# Tuning a minibinder against a YchJ-like domain

The binder covers a surface where a target helix, carrying both aromatic and acidic side chains, lies beside several strands. The target is a YchJ-like middle NTF2-like domain-containing protein from Campylobacterota, and the binder is a helical miniprotein of 69 residues.

Target sequence: MKCYCKSGLDFSECCEPILRVQKPATTALSLMRSRYSAYCLGDVNYLQATTHDHTWSDEELKFIQDWADNSLWQHLEIIESSDDIVEFKAYYIFDHVQHLHHERSTFIKINDMYKYVDGEIYEDKVKFTNNQKCICGSGVKYKRCCLPKLKK

Starting binder: DLEALLRALFRSGLGRMAYLFLRDRFREKFGRDADDDDNEEAFREYLIRNMRRIYRAMGMPAQFERFVR

The predicted pose of the binder on its target:
Amino acid sequence: MKCYCKSGLDFSECCEPILRVQKPATTALSLMRSRYSAYCLGDVNYLQATTHDHTWSDEELKFIQDWADNSLWQHLEIIESSDDIVEFKAYYIFDHVQHLHHERSTFIKINDMYKYVDGEIYEDKVKFTNNQKCICGSGVKYKRCCLPKLKK
Amino acid sequence: DLEALLRALFRSGLGRMAYLFLRDRFREKFGRDADDDDNEEAFREYLIRNMRRIYRAMGMPAQFERFVR
């Protein structure tokens, strides 16, 4: 199956070995992609393990789990990447509303392991309509693609 | 002012979801409707405290502080 992170690679050749801790993420970008895949899978333990200098409380873990589980992750677009910076746009649906998460994230490498540090959020002017082609890349309108996949 | 805070939070999916999550927890924990005008100040204080924690957990503490300064 194609990787959740939208790299175009198979999951087994992209994020899966990193999520299973069989290979290190060798770049900030590969860590970021693996964290996006973790959101898609609801793997909040991976998200906690790859976050620098913060241990989530049970309540924080529940919030992040709920976000991952109740969102339909449509698309990931990489704007820029470097040794310690990744800027990306993540498109997702929560509570039947399409959202854009545009972040410039900072990463750090400690003991040959990349970890997420923090990020700056950008507010983009984006208009979503049910009749637009779906951002997931299916080639059909949102109302005939991702909208029907949402549970009541 | 609570109305201005909510308006800022609802510009993003994170803010919207964090609000819904915390409103439901406030209702469960304190047995009160979070939208009730009689409880507005108590809910506002609960919201600010817990939103700050959530934004810090998500790696965005500066984002939340811009909402409340």

Every structure and outcome here is computed, with no laboratory measurement behind it. Each variant makes one swap in the working design, the best binder so far, and is judged against it.

## 1. N50S

It seems that N50S is favorable to predicted binding. The binder's Asn50, in helix 3, only grazes target Glu59, and serine makes no lasting contact with the target. The contacts do not explain the gain, but Ser50 joins the working design.

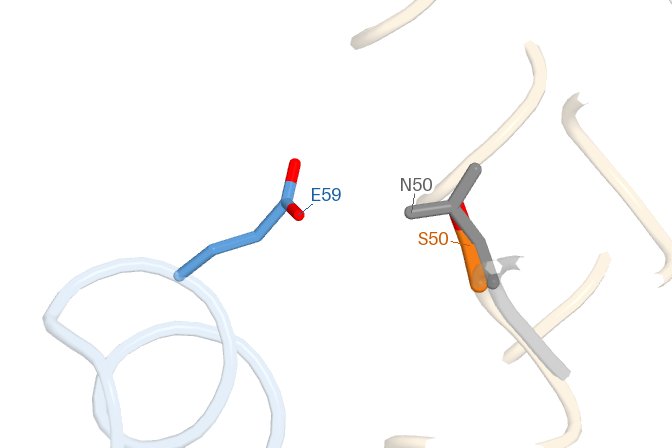
N50S near target Glu59, with the old side chain in gray, the new one in orange and target residues in blue. Here and below, any dashes link polar atoms that lie close in one sampled model; only those that persist from model to model count as bonds in the text.

## 2. A57R

With A57R in place, predicted binding falls sharply. The binder's Ala57, in helix 3, rests against target Glu60 and hydrogen-bonds through the backbone to target Trp56. Arginine might pair with the glutamate, yet the variant has no reliable bound arrangement, perhaps because a long side chain cannot fit. Ala57 stays.

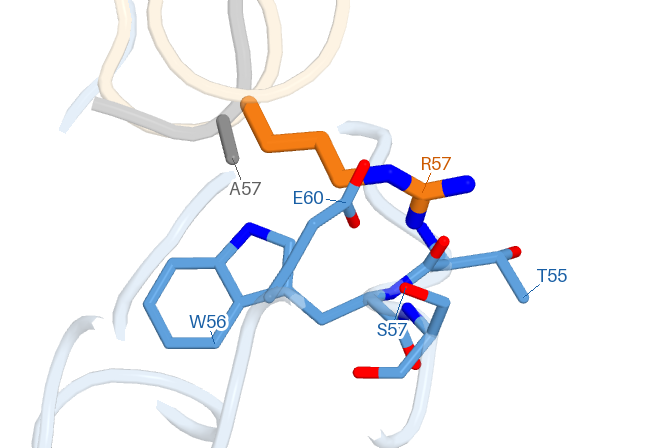
A57R laid onto the earlier design's pose, beside target Trp56 and Glu60.

## 3. R16K

When R16K is modeled, the complex is essentially unaffected. In binder helix 2, Arg16 lies against target Asp95 and forms a salt bridge with it. Lysine keeps the bridge, so either positive side chain appears to serve. The working design retains Arg16.

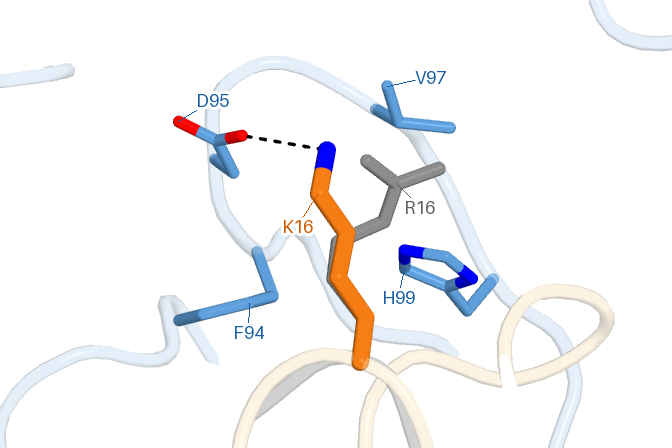
R16K with target Phe94, Asp95 and His99.

## 4. M17F

If M17F is made, the binder is expected to bind better. Its Met17, in helix 2, touches target Phe63, Trp67 and Phe94. Phenylalanine keeps these and reaches target Asp66 and Asn70, although binder Leu20 loses touch with Phe94. A broad, rigid ring probably fills this aromatic patch more fully than a flexible chain. Phe17 is carried forward.

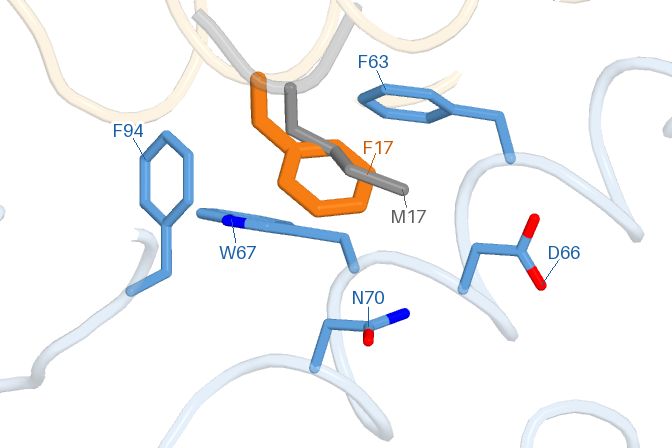
M17F among target Phe63, Asp66, Trp67, Asn70 and Phe94.

## 5. Q63T

Against the target, the Q63T variant is predicted to perform on par with the working design. The binder's Gln63, in helix 4, just brushes target Ile121, and so does threonine. With so little contact, shortening the side chain seems to cost nothing. Gln63 remains.

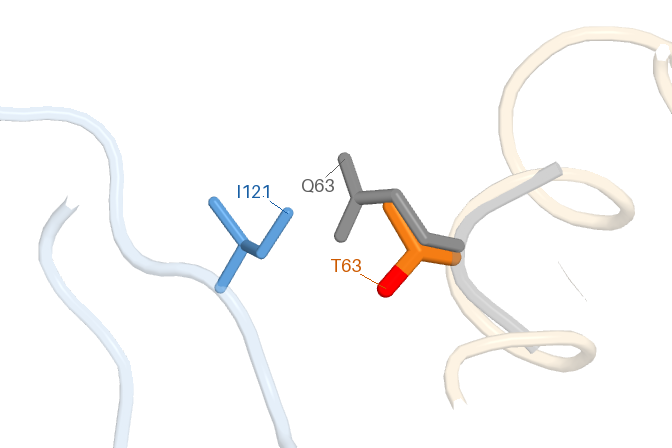
Q63T beside target Ile121.

## 6. A18F

Compared with the working design, A18F is far worse in predicted binding. The binder's Ala18, in helix 2, sits against target Phe63. A second ring could in principle stack there, but no convincing complex emerges, suggesting that the gap suits little more than a methyl group. The swap is dropped.

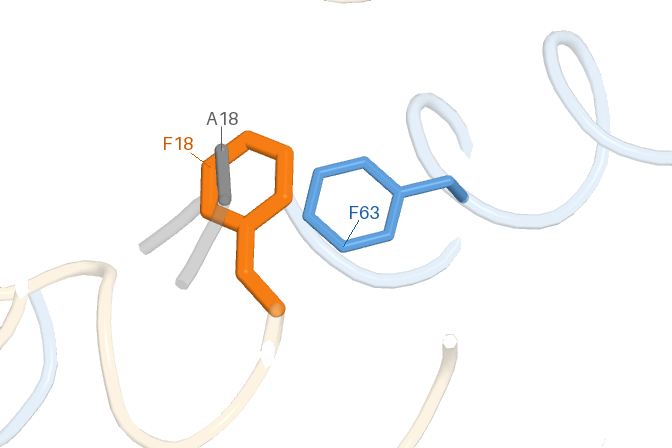
A18F next to target Phe63.

## 7. G13L

G13L appears inconsequential for predicted binding. The binder's Gly13, at the start of helix 2, scarcely meets target Tyr92, Phe94 and His99. Leucine packs against all three and target Trp67, while binder Arg53 gains contact with target Glu60.

However, binder Arg16 parts from target Phe94, binder Phe17 parts from target Asn70, and binder Ala57 loses its backbone hydrogen bond to target Trp56. Gains and losses may cancel, and Gly13 is kept.

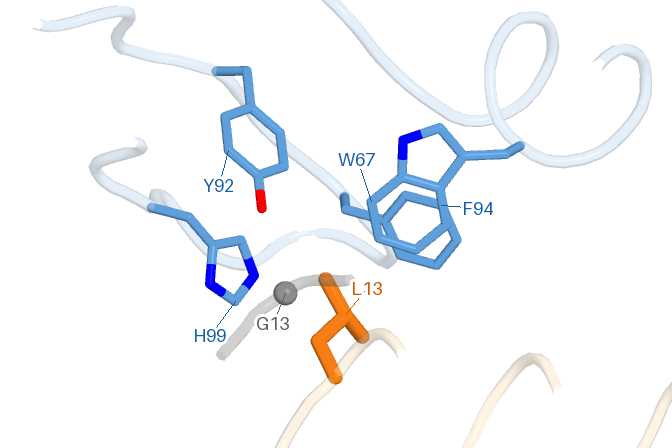
G13L facing target Trp67, Tyr92, Phe94 and His99.

## 8. F17L

With F17L in place, predicted binding drops steeply. The binder's Phe17 spans target Phe63, Asp66, Trp67, Asn70 and Phe94, whereas leucine yields no dependable pose. Since methionine is tolerated here, hydrophobicity alone seems insufficient, and the shorter, branched leucine may lack the reach or shape required. Phe17 stays.

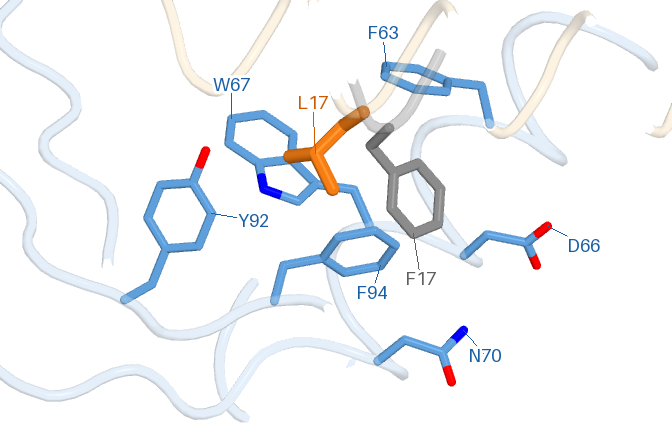
F17L among target Phe63, Asp66, Trp67, Asn70 and Phe94.

## 9. A18W

When A18W is modeled, the complex is strongly destabilized. Replacing the binder's Ala18, which touches target Phe63, with tryptophan leaves the binder without a credible placement. As with phenylalanine, the likely cause is too much bulk where the two helices approach closely. Ala18 is retained.

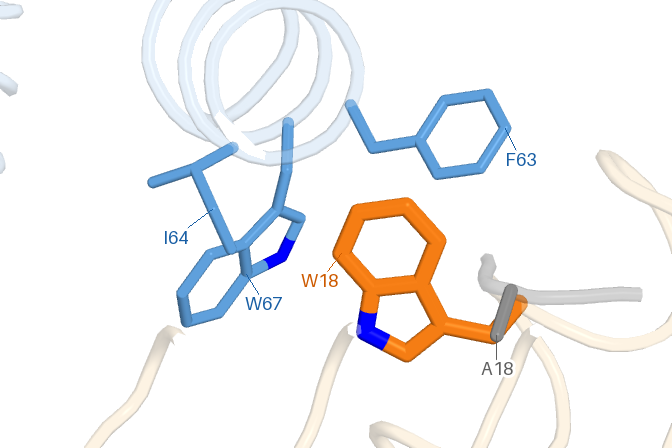
A18W near target Phe63, Ile64 and Trp67.

## 10. Q63H

If Q63H is made, the binder is expected to bind worse. Histidine settles against target Ile121, which the binder's Gln63 only skims, but binder Phe17 loses contact with target Asn70. Whether that distant change accounts for the decline is unclear. The working design keeps glutamine.

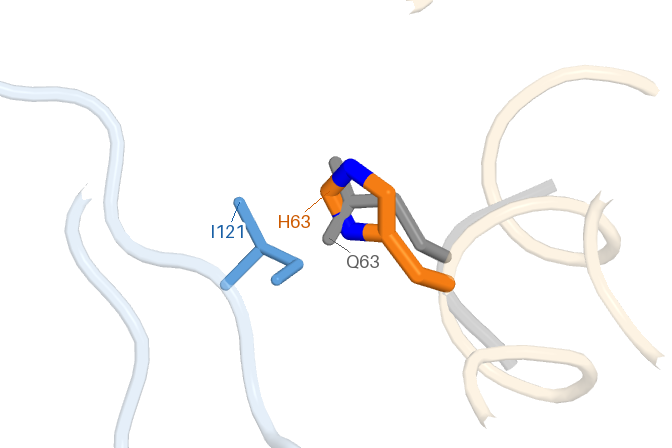
Q63H beside target Ile121.

## 11. A57L

The A57L variant is predicted to perform far worse than the working design. The binder's Ala57 nestles against target Trp56 and Glu60, with a backbone hydrogen bond to the former. Leucine, like arginine, gives no trustworthy complex. That both a charged and a nonpolar replacement fare badly points to size as the problem. Ala57 stays.

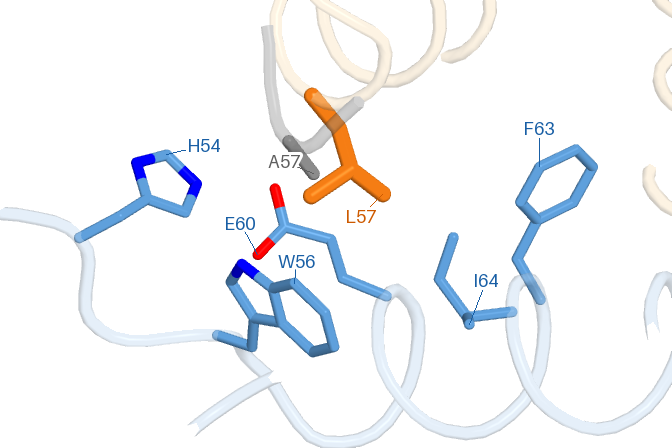
A57L with target Trp56, Glu60, Phe63 and Ile64.

## 12. F21L

Set against the working design, F21L comes out much worse in predicted binding. The binder's Phe21, in helix 2, lies across target Glu59, Lys62 and Phe63. With leucine, the bound position becomes uncertain, possibly because it lacks the flat face that covers these side chains. The swap is discarded.

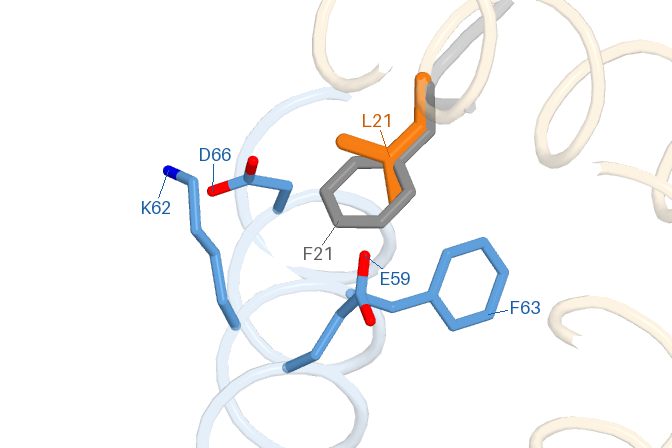
F21L laid onto the earlier design's pose, by target Glu59, Lys62 and Phe63.

## 13. F21M

It seems that F21M is highly unfavorable to predicted binding. Methionine is longer and more adaptable than leucine, yet no well-defined complex forms when it replaces the binder's ring over target Glu59, Lys62 and Phe63. Flexibility apparently cannot stand in for aromatic surface. Phe21 remains.

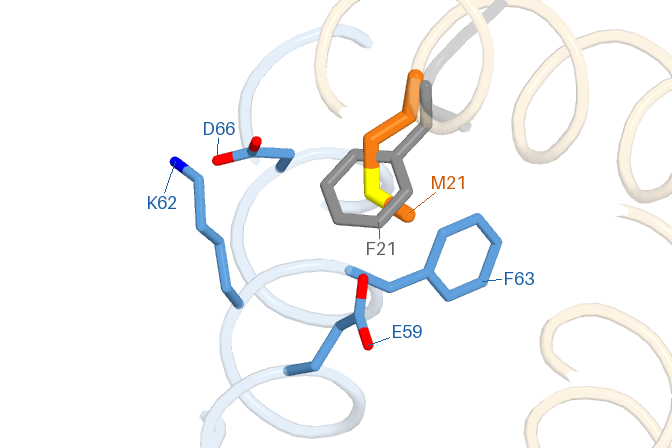
F21M laid onto the earlier design's pose, by target Glu59, Lys62 and Phe63.

## 14. F21K

With F21K in place, predicted binding falls a long way. Lysine could complement target Glu59 or Asp66, but it also brings positive charge near target Lys62 and removes the ring touching target Phe63. The binder finds no reliable pose, again plausibly for want of that ring. Phe21 is kept.

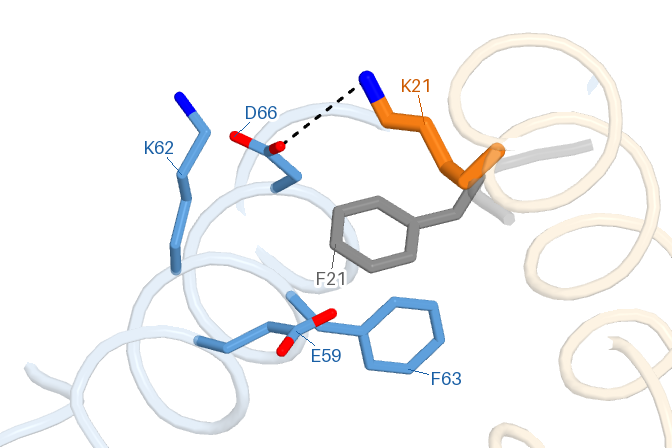
F21K near target Glu59, Lys62, Phe63 and Asp66.

## 15. F21W

When F21W is modeled, the complex is stabilized. Tryptophan preserves the contacts of the binder's Phe21 with target Glu59, Lys62 and Phe63, and adds packing and a hydrogen bond with target Asp66. Binder Tyr46 loses its hydrogen bond to target Glu59.

Indole offers a wider aromatic face and an NH donor, which likely suit a site that is both nonpolar and acidic. Trp21 enters the working design.

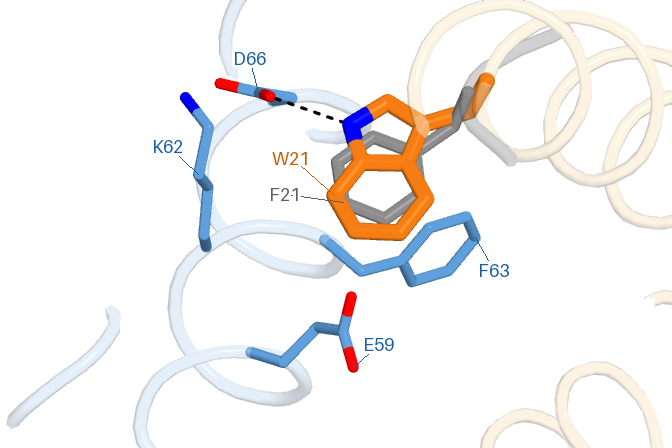
F21W against target Glu59, Lys62, Phe63 and Asp66.

## 16. Q63Y

If Q63Y is made, the binder is expected to bind about equally well. Where its Gln63 hardly reaches target Ile121, tyrosine packs against both Ile121 and target Glu123, and hydrogen-bonds to the glutamate. These additions bring no clear gain, perhaps because contacts at the rim of an interface compete with water. Gln63 stays.

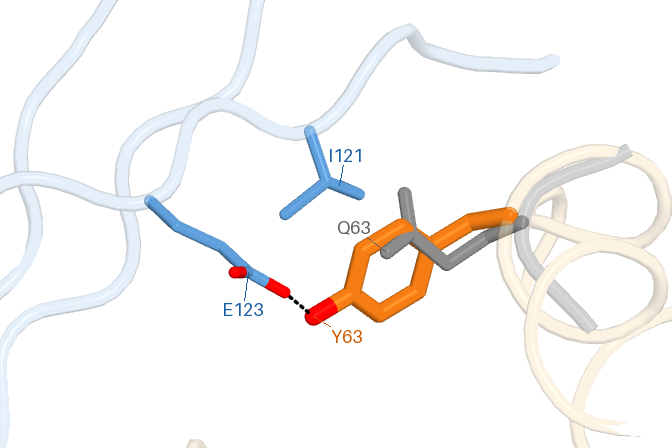
Q63Y with target Ile121 and Glu123.

## 17. G13P

The G13P variant is predicted to perform better than the working design. Unlike the binder's Gly13, with its faint touch on target Tyr92 and His99, proline packs against both, plus target Trp67 and Phe94.

Elsewhere, binder Tyr46 regains its hydrogen bond to target Glu59, and binder Arg53 and Ala57 meet target Glu60 and Trp56, respectively. Binder Leu14 loses a backbone hydrogen bond to target Tyr92, while binder Arg16 and Phe17 part from target Phe94 and Asn70, respectively.

Leucine reaches the same four residues without benefit, albeit in an earlier working design. Proline's advantage may therefore lie in its compact ring and rigid backbone, which suit the start of a helix. Pro13 is adopted.

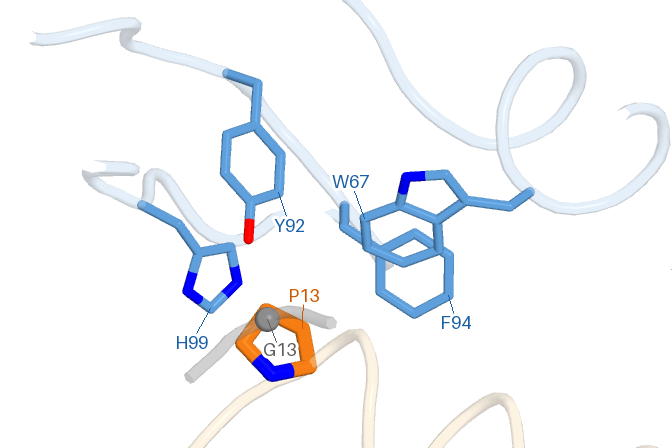
G13P facing target Trp67, Tyr92, Phe94 and His99.

## 18. M58I

Relative to the working design, M58I is far worse in predicted binding. The binder's Met58, in helix 3, reaches target Tyr39 and Ile64, but isoleucine gives no convincing bound structure. Shorter and branched close to the backbone, it may be unable to follow methionine's path. Met58 is retained.

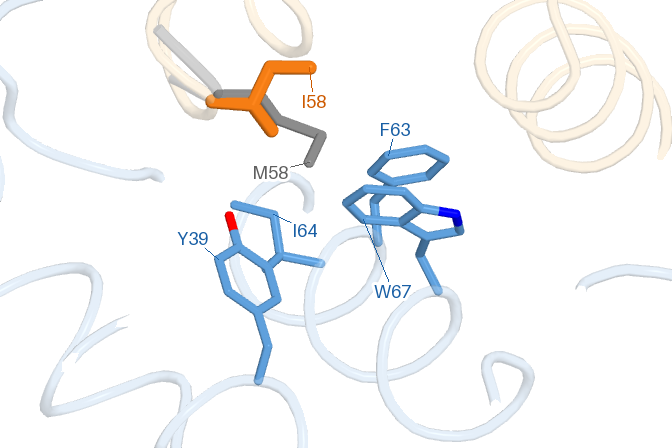
M58I among target Tyr39, Phe63, Ile64 and Trp67.

## The resulting design

The best design combines N50S, M17F, F21W and G13P. It is predicted to bind far better than the starting binder, and its modeled interface is confident.

Final binder: DLEALLRALFRSPLGRFAYLWLRDRFREKFGRDADDDDNEEAFREYLIRSMRRIYRAMGMPAQFERFVR

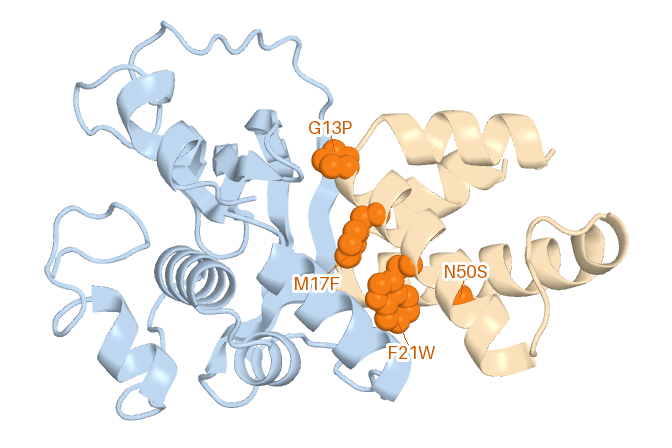
The whole final complex, with the target in pale blue, the binder in pale orange and side chains that differ from the start as orange spheres.

## What this target wants from a binder

The predictions favor close coverage of target Phe63, Trp67, Tyr92 and Phe94 by binder helix 2. On the binder, that means proline at 13, phenylalanine at 17 and an aromatic ring at 21, preferably tryptophan, which also hydrogen-bonds to target Asp66. Binder positions 18 and 57 fare best as alanine, and 58 as methionine. Serine is preferred to asparagine at 50, for no evident reason.

Around this core, the model pairs binder Arg25 and Lys29 with target Glu59, and binder Arg11, Arg56 and Arg66 with target Glu123, Asp53 and Glu120, respectively. No swap tests these salt bridges.

The predictions argue against bulk at binder positions 18 and 57, leucine at 17, nonaromatic side chains at 21, isoleucine at 58 and histidine at 63. They also show that extra contacts, such as those from leucine at 13 or tyrosine at 63, need not improve computed binding.